# Reading a nanobody interface with PhaE, mutant by mutant

The starting design is a nanobody (VHH) that sits against a mostly helical face of its target, poly(3-hydroxyalkanoate) polymerase subunit PhaE from Rhodospirillales.

Target sequence: MADVTLDVWQFVRLMVGMEETLSSHGGGRGSALKTLYDKWEDVWVDLDAKLVDLGKSDMDAFANLMMEQEVVLEDVSAGERALMVQELEKVLRQIKARLAKTDDPGDVEDLSFERDELTLVIRSLSKQKG

Starting binder: QVQLQESGGGLVQAGGSLRLSCAAAGRTFIIYLMGWFRQAPGKEREFVGTMIFGKARIYYADSVKGRFIISRDNAKNTVYLQMNSLKPEDTAVYYCAAVVYDPRDGKVEPYWGQGTQVTVSS

Computed backbone of the complex, before any changes:
């Protein structure tokens, strides 16, 4: 068991990814993935409520929170990290598919950066021991 | 630089419907928020509705809840505002806004469109 620290972008990609998988009847991982999602649902709801409030009234403060906020996920097991990796690998495959279809130089640069960032976080999660 | 382009404004009769579009162009890496605000003559700009983190989190002002629907086309970085059961008090310039992460410099910044006029006649 170890703590995992994500920035807001990584956390959002993870949580949205799990939501998509759960809504599509995610095969044999449904109950274990749902349990993992529920473990962090309170953190997700609290972050979302904060961002909703700022998004209505103070978009500069919204932007600053997104830049500065870290999400610390406590007591993450090796099995839980494996599920996180599986979900992030799904996001990475989507980015690679978009990268393969675009000729726009700006898209290529942006998608290549996202691909590289996800690859690093997936490698980090895959190397940790619980 | 991100550029937001609103379209779809115009004149419509009370009770009618109209759909606004906001397309994000330029270096639009990660869009954390896209939303709609409006400003009537002589009044302060007010919140209409916002989509945070894509389709999963959509919020509306009480005055438009049940009548306005925000949706997104992920393939085009475009957000829509479907306005139904329009009332004369919905008359305003409607602005699109977005908060965008740029991974090249690590900054998250807000951007605003130039606005599109919606006029609801009684």
């Amino acid at each position: 068991m170890a703590d995992v620290t994500l920035d807001v972008w990584q956390f959002v990609r993870l949580m949205v990814g799990m939501e998509e998988t759960l809504s599509s009847h995610g095969g044999g991982r449904g109950s274990a993935l749902k349990t993992l999602y529920d473990k962090w649902e309170d953190v997700w709801v609290d972050l979302d409520a904060k961002l909703v409030d700022l998004g209505k009234s103070d978009m500069d403060a919204f932007a600053n929170l997104m830049m500065e906020q870290e999400v610390v996920l406590e007591d993450v097991s090796a099995g839980e990290r494996a599920l996180m990796v599986q979900e992030l690998e799904k996001v990475l495959r989507q980015i690679k598919a978009r990268l393969a279809k675009t000729d726009d130089p700006g898209d290529v640069e942006d998608l290549s950066f996202e691909r590289d960032e996800l690859t690093l976080v997936i490698r980090s999660l895959s190397k940790q021991k619980g | 630089q991100v550029q937001l382009q609103e379209s779809g404004g115009g004149l419509v009769q009370a009770g009618g419907s109209l759909r606004l579009s906001c397309a994000a162009a330029g270096r639009t890496f990660i869009i954390y928020l896209m939303g709609w605000f409006r400003q009537a003559p002589g009044k302060e700009r007010e919140f209409v509705g916002t989509m945070i983190f894509g389709k999963a989190r959509i919020y509306y002002a009480d005055s438009v809840k049940g009548r306005f629907i925000i949706s997104r086309d992920n393939a085009k970085n475009t957000v829509y505002l479907q306005m139904n059961s329009l009332k004369p008090e919905d008359t305003a310039v409607y602005y699109c806004a977005a908060v965008v992460y740029d991974p090249r410099d690590g900054k998250v910044e807000p951007y605003w469109g130039q606005g599109t006029q919606v006029t609801v006649s009684s």

Numbering runs sequentially along each chain and follows no antibody scheme. Binder Tyr32, Leu33, Ile52, Phe53 and Val99 cover a hydrophobic patch that includes target Trp9, Leu51, Met59, Phe62 and Met66. At its edges, binder Arg27 and Arg57 pair with acidic side chains, while framework residues rest on target Lys56 and Met59.

All structures and binding outcomes here are computed predictions, with no measurements behind them. Each mutant is built on, and compared with, the current lead, the best design so far. Mutations are always in the binder.

## 1. Glu109 to Lys

In CDR3, binder Glu109 only grazes target Ala63. How is binding affected by changing it to Lys?

Prediction: Positively, and this mutant becomes the current lead.

Lys109 also just grazes that alanine, and binder Arg27 loses its salt bridge to target Asp110. The contacts do not explain the gain, though a positive charge may suit this acidic target.

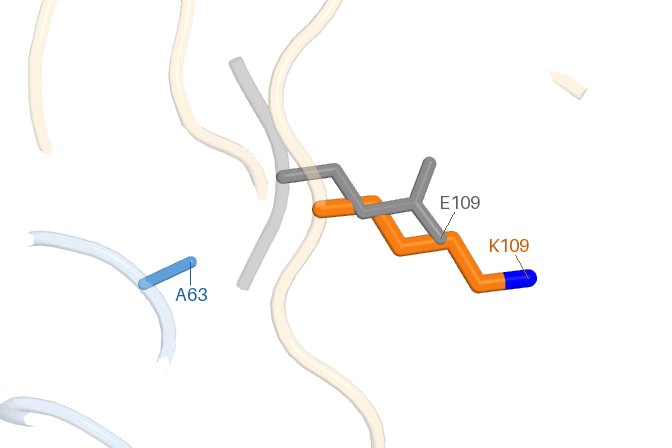
Glu109 to Lys near target Ala63, with the old side chain gray, the new one orange and target residues blue, as in all close-ups. The close-ups each come from a single predicted structure, whose polar contacts are dashed; a bond that most other predictions lack is treated as absent in the text.

## 2. Tyr101 to Asp, Pro110 to Arg

In CDR3, Tyr101 rests on target Phe113, and Pro110 on target Met59 and Asp60. Do Asp101 and Arg110 give the target a stronger partner?

Prediction: No, a far weaker one.

The mutant cannot be placed on the target with confidence. Exchanging two rings for charged groups may disturb packing or loop shape, but their effects cannot be separated.

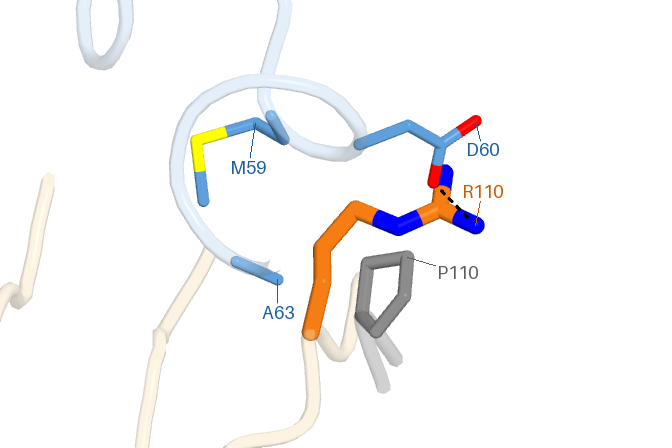
Pro110 to Arg, with target Met59, Asp60 and Ala63.

## 3. Leu33 to Asp, Ala56 to His

Leu33 in CDR1 lies against target Gly55, Met59 and Phe62; Ala56 in CDR2 touches target Val16. What is the expected effect of Asp33 with His56?

Prediction: Greatly diminished binding.

The binder shifts. Asp33 keeps only target Phe62, His56 meets target Val16 and Glu20, and binder Pro103 leaves target Phe113. Stripping water from a carboxylate in a hydrophobic patch is a plausible cost, although His56 may contribute.

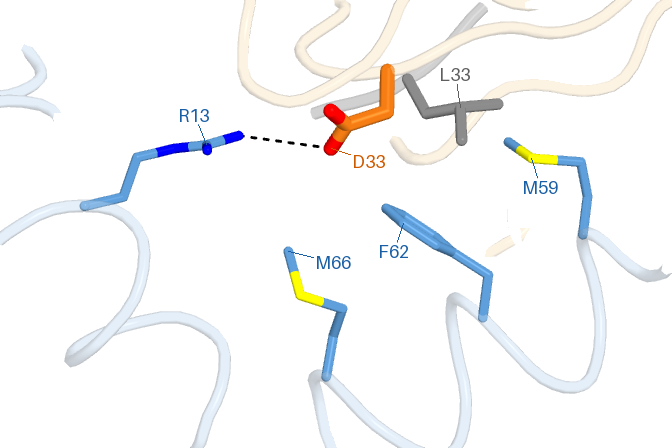
Leu33 to Asp, with target Arg13, Met59, Phe62 and Met66, and the old binder laid onto the new pose.

## 4. Phe29 to Arg, Pro110 to Lys

The backbone of Phe29 in CDR1 hydrogen-bonds to target Asp110, while binder Pro110 sits on target Met59 and Asp60. Would Arg29 and Lys110 hurt the binder's grip?

Prediction: Yes, they should hurt.

Arg29 keeps the backbone bond, and Lys110 retains target Met59 while forming a salt bridge with target Asp60. These contacts do not account for the loss; proline's rigidity may matter.

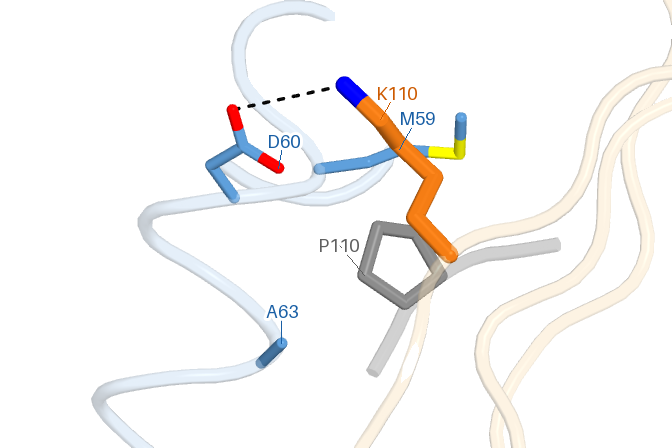
Pro110 to Lys, with target Met59, Asp60 and Ala63.

## 5. Phe29 to Asn, Arg57 to Tyr

Phe29 has its backbone bond to target Asp110, and Arg57 in CDR2 forms a salt bridge with target Asp48. Are Asn29 and Tyr57 bad news for binding?

Prediction: Neither good nor bad, so the current lead stays.

Asn29 only brushes the aspartate, Tyr57 finds no stable contact, and binder Phe53 loses some packing. Binder Lys55 takes over the bridge to target Asp48, which may compensate.

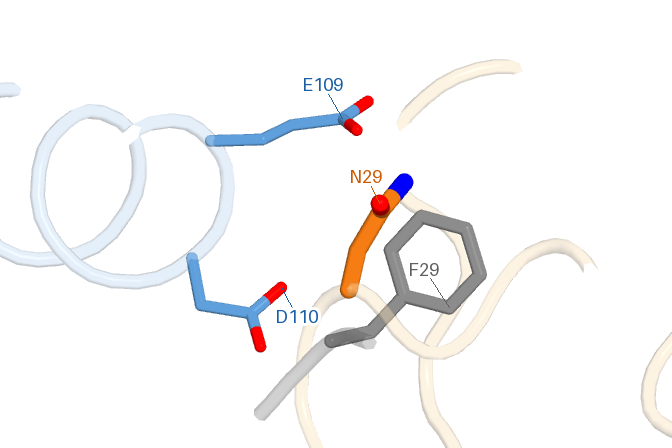
Phe29 to Asn, with target Glu109 and Asp110.

## 6. Ile30 to Arg, Val108 to Thr

Ile30 in CDR1 contacts target Trp9, Phe113 and Glu114; Val108 in CDR3 contacts target Ala63, Met66 and Met67. Suppose Arg30 and Thr108 were present: would this be a poorer binder?

Prediction: No, a better one, and the new current lead.

Arg30 stays against target Trp9 and forms salt bridges with target Glu114 and Glu117. Thr108 keeps target Ala63 and Met67. Arginine seems well suited to an aromatic ring flanked by acids, though this mutant cannot apportion the credit.

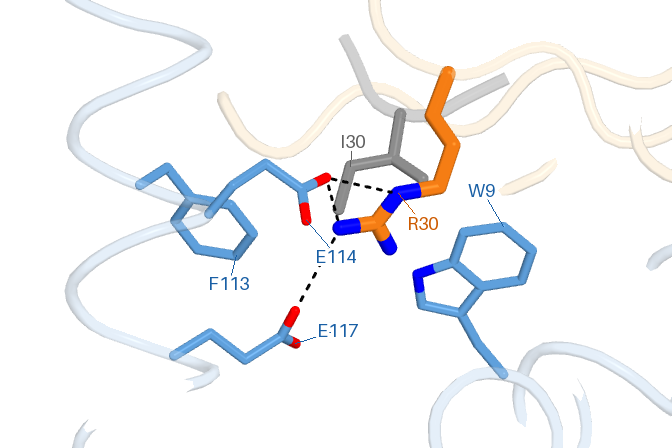
Ile30 to Arg, with target Trp9, Phe113, Glu114 and Glu117.

## 7. Ala56 to Ile

Ala56 makes only glancing contact with target Val16. How does Ile here affect binding?

Prediction: Negatively.

Ile56 packs against the valine and binder Trp112 gains target Met59, but binder Arg30 loses its bridge to target Glu114. Extra bulk here may nudge the binder away from a more valuable contact.

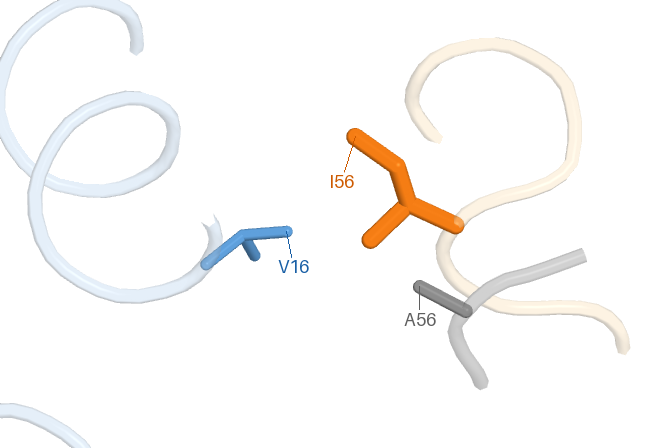
Ala56 to Ile beside target Val16.

## 8. Arg30 to Gly

Arg30 lies on target Trp9 and pairs with target Glu114 and Glu117. Does Gly make the binder a stronger partner?

Prediction: No, a weaker one.

Gly30 loses all of these contacts and scarcely reaches target Phe113. Because this mutation stands alone, it supports a real contribution from the arginine side chain, although added backbone flexibility could also matter.

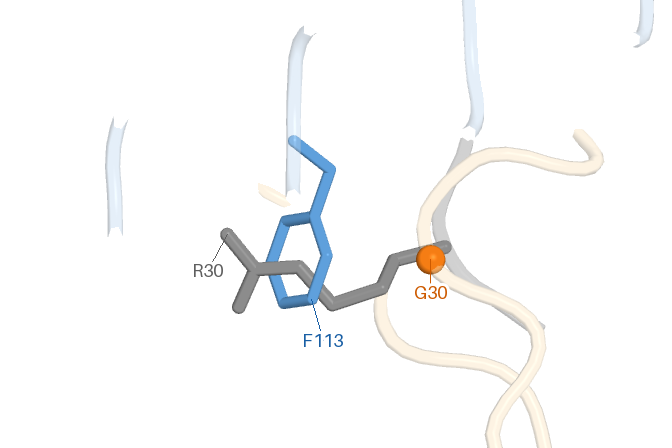
Arg30 to Gly near target Phe113, with the old binder laid onto the new pose.

## 9. Arg27 to Asn, Thr108 to Leu

Arg27 in CDR1 bridges to target Glu109 and Asp110, and Thr108 touches target Ala63 and Met67. What should Asn27 with Leu108 do to binding?

Prediction: Diminish it sharply.

Asn27 has no lasting contact, while Leu108 adds target Met66. Binder Arg30 and Tyr32 move toward target Phe113, leaving target Trp9 and Phe62 respectively. That rearrangement may be the cost, and either mutation could drive it.

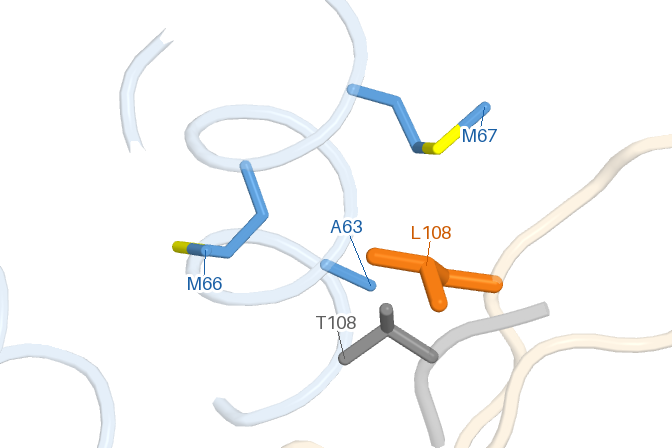
Thr108 to Leu, with target Ala63, Met66 and Met67.

## 10. Phe29 to Ala, Pro110 to Phe

Phe29 leans on target Asp110, and binder Pro110 on target Met59 and Asp60. Would Ala29 and Phe110 hurt binding?

Prediction: Yes, badly.

Ala29 makes a backbone hydrogen bond to target Asp110, and Phe110 keeps the proline's neighbors, so the contacts explain little. Every mutant replacing Pro110 has fared worse, suggesting a role in shaping CDR3, but each carries a second mutation.

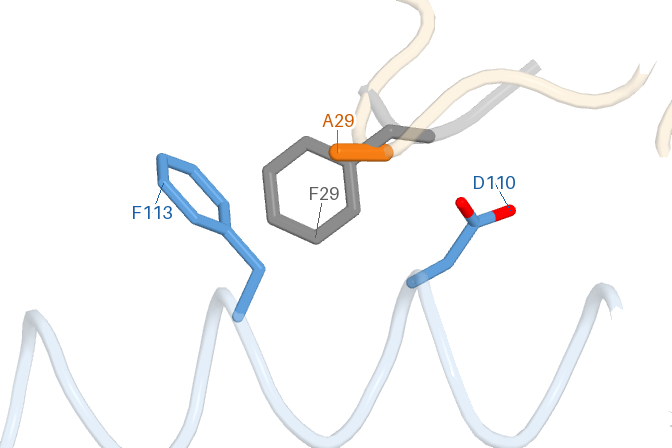
Phe29 to Ala, with target Asp110 and Phe113, and the old binder laid onto the new pose.

## 11. Arg30 to Gln, Phe53 to Trp

Arg30 holds target Trp9, Glu114 and Glu117. Phe53 in CDR2 nestles among target Trp9, Val12, Leu51 and Met66. Are Gln30 and Trp53 bad news for binding?

Prediction: Yes, very bad news.

Neutral Gln30 loses both salt bridges and only skims target Trp9 and Arg13. Trp53 trades target Trp9 for Trp44 and hydrogen-bonds to target Asp48. Losing arginine probably accounts for part of the drop; the tryptophan's own effect is unresolved.

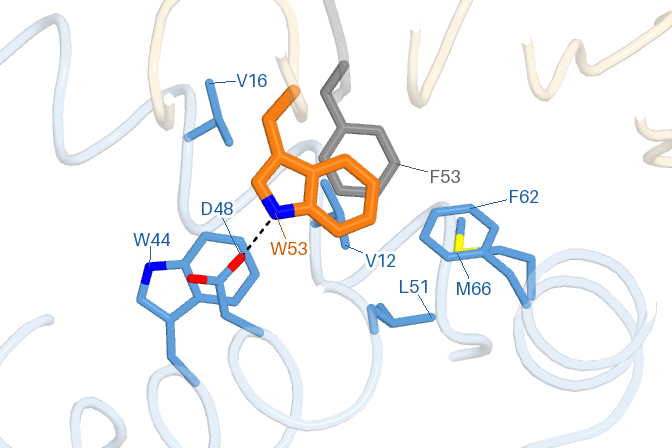
Phe53 to Trp, with target Val12, Val16, Trp44, Asp48, Leu51, Phe62 and Met66.

## 12. Ala56 to Thr, Tyr101 to Met

Ala56 grazes target Val16, and Tyr101 has no consistent target contact in the current lead. With Thr56 and Met101, would the binder be poorer?

Prediction: Yes, much poorer.

Thr56 makes no stable contact, and Met101 just brushes target Phe113. Contacts leave this large loss unexplained, but either original residue might support its loop's shape.

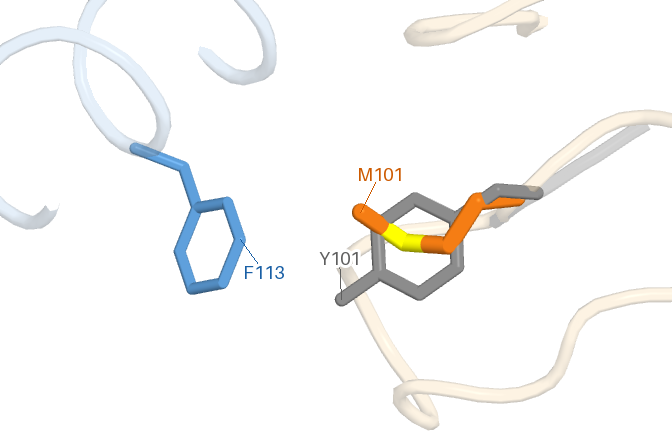
Tyr101 to Met near target Phe113.

## 13. Arg57 to Ser

Arg57 forms salt bridges with target Glu19 and Asp48 and lies against target Trp44. How is binding affected by Ser?

Prediction: Hardly at all, and the current lead is kept.

Ser57 loses these contacts, but binder Lys55 again pairs with target Asp48. As with Tyr57, a neighboring positive charge appears able to stand in.

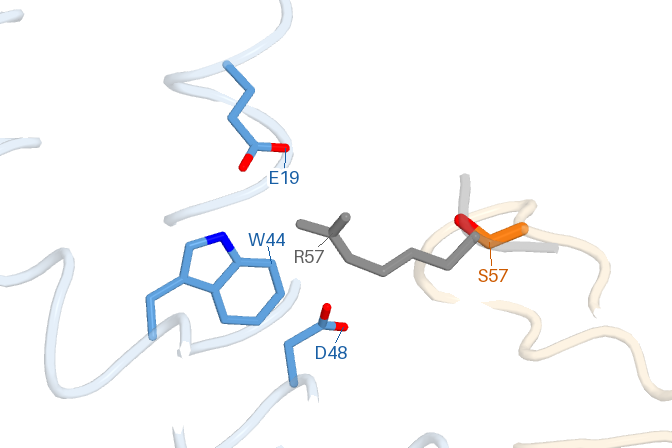
Arg57 to Ser, with target Glu19, Trp44 and Asp48.

## 14. Arg30 to Tyr, Tyr32 to Thr

Arg30 contacts target Trp9, Glu114 and Glu117, while Tyr32 in CDR1 covers target Trp9, Phe62 and Met66. Do Tyr30 and Thr32 give the target a stronger partner?

Prediction: No, a much weaker one.

Tyr30 packs widely and hydrogen-bonds to target Trp9 and Glu114, but cannot form salt bridges. Thr32 hardly reaches target Phe62 and Met66. The new contacts apparently cannot replace the lost charge and central ring together.

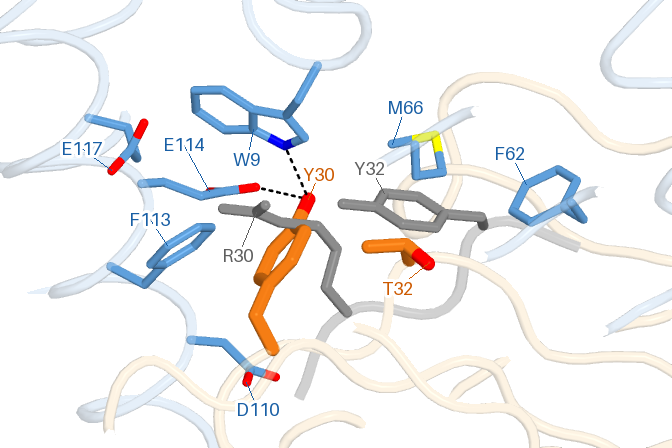
Arg30 to Tyr and Tyr32 to Thr, with target Trp9, Phe62, Met66, Asp110, Phe113, Glu114 and Glu117.

## 15. Gly106 to Asn

Gly106 in the binder's CDR3 lightly touches target Met67. What is the expected effect of Asn?

Prediction: Essentially none, so it is not carried forward.

Asn106 touches the methionine just as lightly, with small packing changes elsewhere. This peripheral position seems to have room for a modest polar side chain.

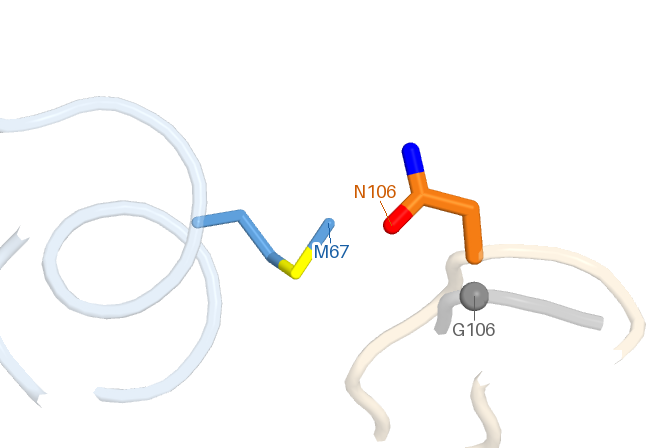
Gly106 to Asn near target Met67.

## 16. Thr28 to Gly, Pro103 to Tyr

Thr28 in CDR1 has no persistent target contact, and Pro103 in CDR3 rests on target Phe113. Would Gly28 and Tyr103 hurt binding?

Prediction: No, they should help, and this mutant becomes the current lead.

The Gly28 backbone hydrogen-bonds to target Asp110. Tyr103 spreads over target Asp110, Phe113 and Glu114, hydrogen-bonding to the glutamate. Glycine may let the loop approach, while tyrosine suits a mixed aromatic and acidic surface. Either or both could bring the gain.

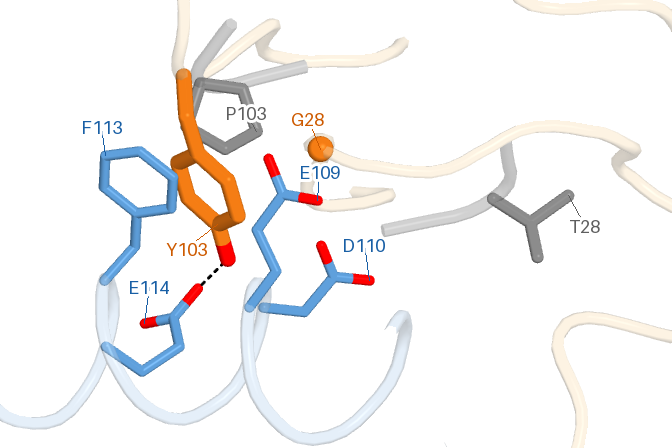
Pro103 to Tyr and Thr28 to Gly, with target Glu109, Asp110, Phe113 and Glu114.

## 17. Arg27 to Tyr

Arg27 now bridges to target Asp104 and touches target Gly106. Is Tyr here bad news for binding?

Prediction: Neither good nor bad; the current lead remains.

Tyr27 loses the bridge but lies against target Gly106 and Glu109. A large side chain's packing may substitute for charge here, whereas the shorter Asn27 found no contact.

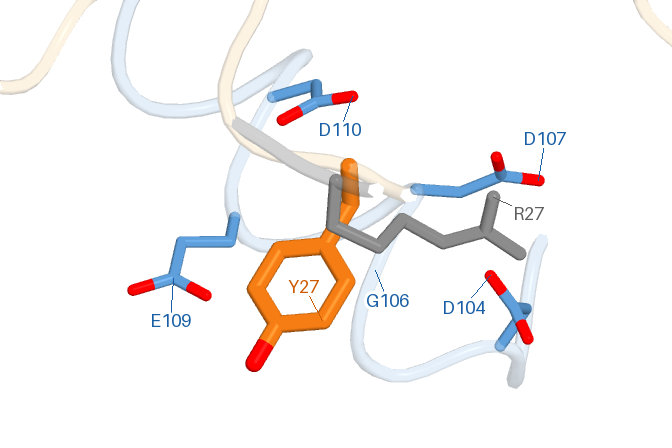
Arg27 to Tyr, with target Asp104, Gly106, Asp107, Glu109 and Asp110.

## 18. Arg30 to Lys, Tyr32 to Val

Arg30 lies on target Trp9, close to target Arg13, and bridges to target Glu114 and Glu117. Tyr32 covers target Trp9, Phe62 and Met66. Suppose Lys30 and Val32 were present: would the binder be poorer?

Prediction: Yes, far poorer.

Lys30 keeps target Trp9 but neither bridge. Val32 retains the tyrosine's neighbors with a smaller surface, and binder Phe53 loses target Phe62. Charge alone may not replace arginine's broad guanidinium group, though valine may share responsibility.

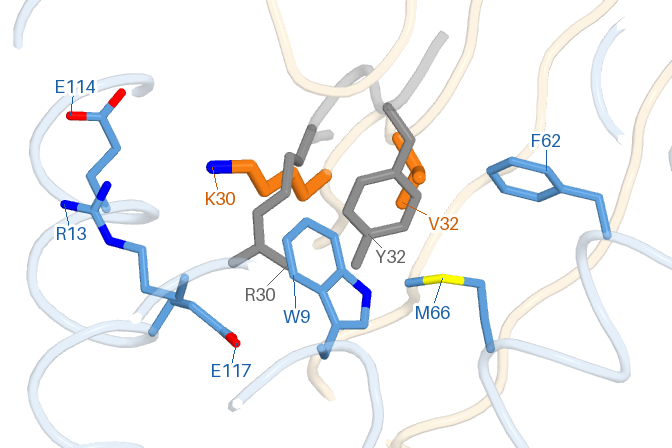
Arg30 to Lys and Tyr32 to Val, with target Trp9, Arg13, Phe62, Met66, Glu114 and Glu117.

## The final design

Mutant 16 is the best overall, carrying Gly28, Arg30, Tyr103, Thr108 and Lys109. It is predicted to bind far better than the start, with a confidently modelled interface.

Final binder: QVQLQESGGGLVQAGGSLRLSCAAAGRGFRIYLMGWFRQAPGKEREFVGTMIFGKARIYYADSVKGRFIISRDNAKNTVYLQMNSLKPEDTAVYYCAAVVYDYRDGKTKPYWGQGTQVTVSS

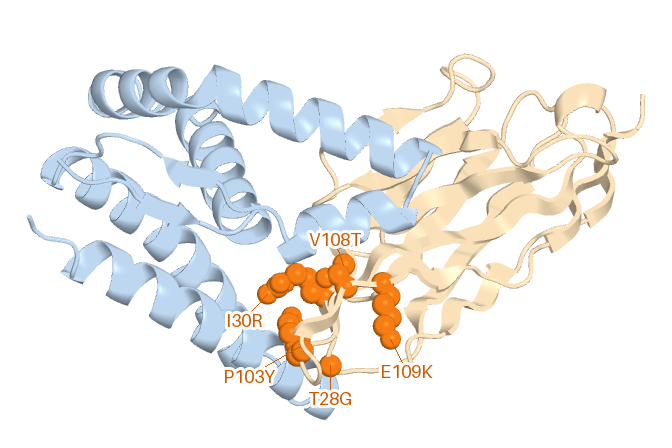
The whole final complex, with the target pale blue, the binder pale orange and side chains that differ from the start as orange spheres.

## What this target wants

The predictions favor hydrophobic cover over target Trp9, Met59, Phe62 and Met66, supplied by binder Tyr32, Leu33, Phe53, Val99 and Pro110. Beside it, they favor arginine at binder position 30, lying on target Trp9 and reaching target Glu114 and Glu117. They also favor Gly28 with Tyr103 around target Asp110 and Phe113, Thr108 in company with Arg30, and lysine over glutamate at binder position 109.

The edges look more tolerant: binder position 27 accepts Arg or Tyr, position 106 accepts Asn, and Arg57 seems replaceable when binder Lys55 can reach target Asp48.

The predictions disfavor replacing Arg30 or enlarging Ala56. On weaker evidence, drawn only from paired mutations, they also caution against an acid at binder position 33, shrinking Tyr32, and replacing Tyr101 or Pro110.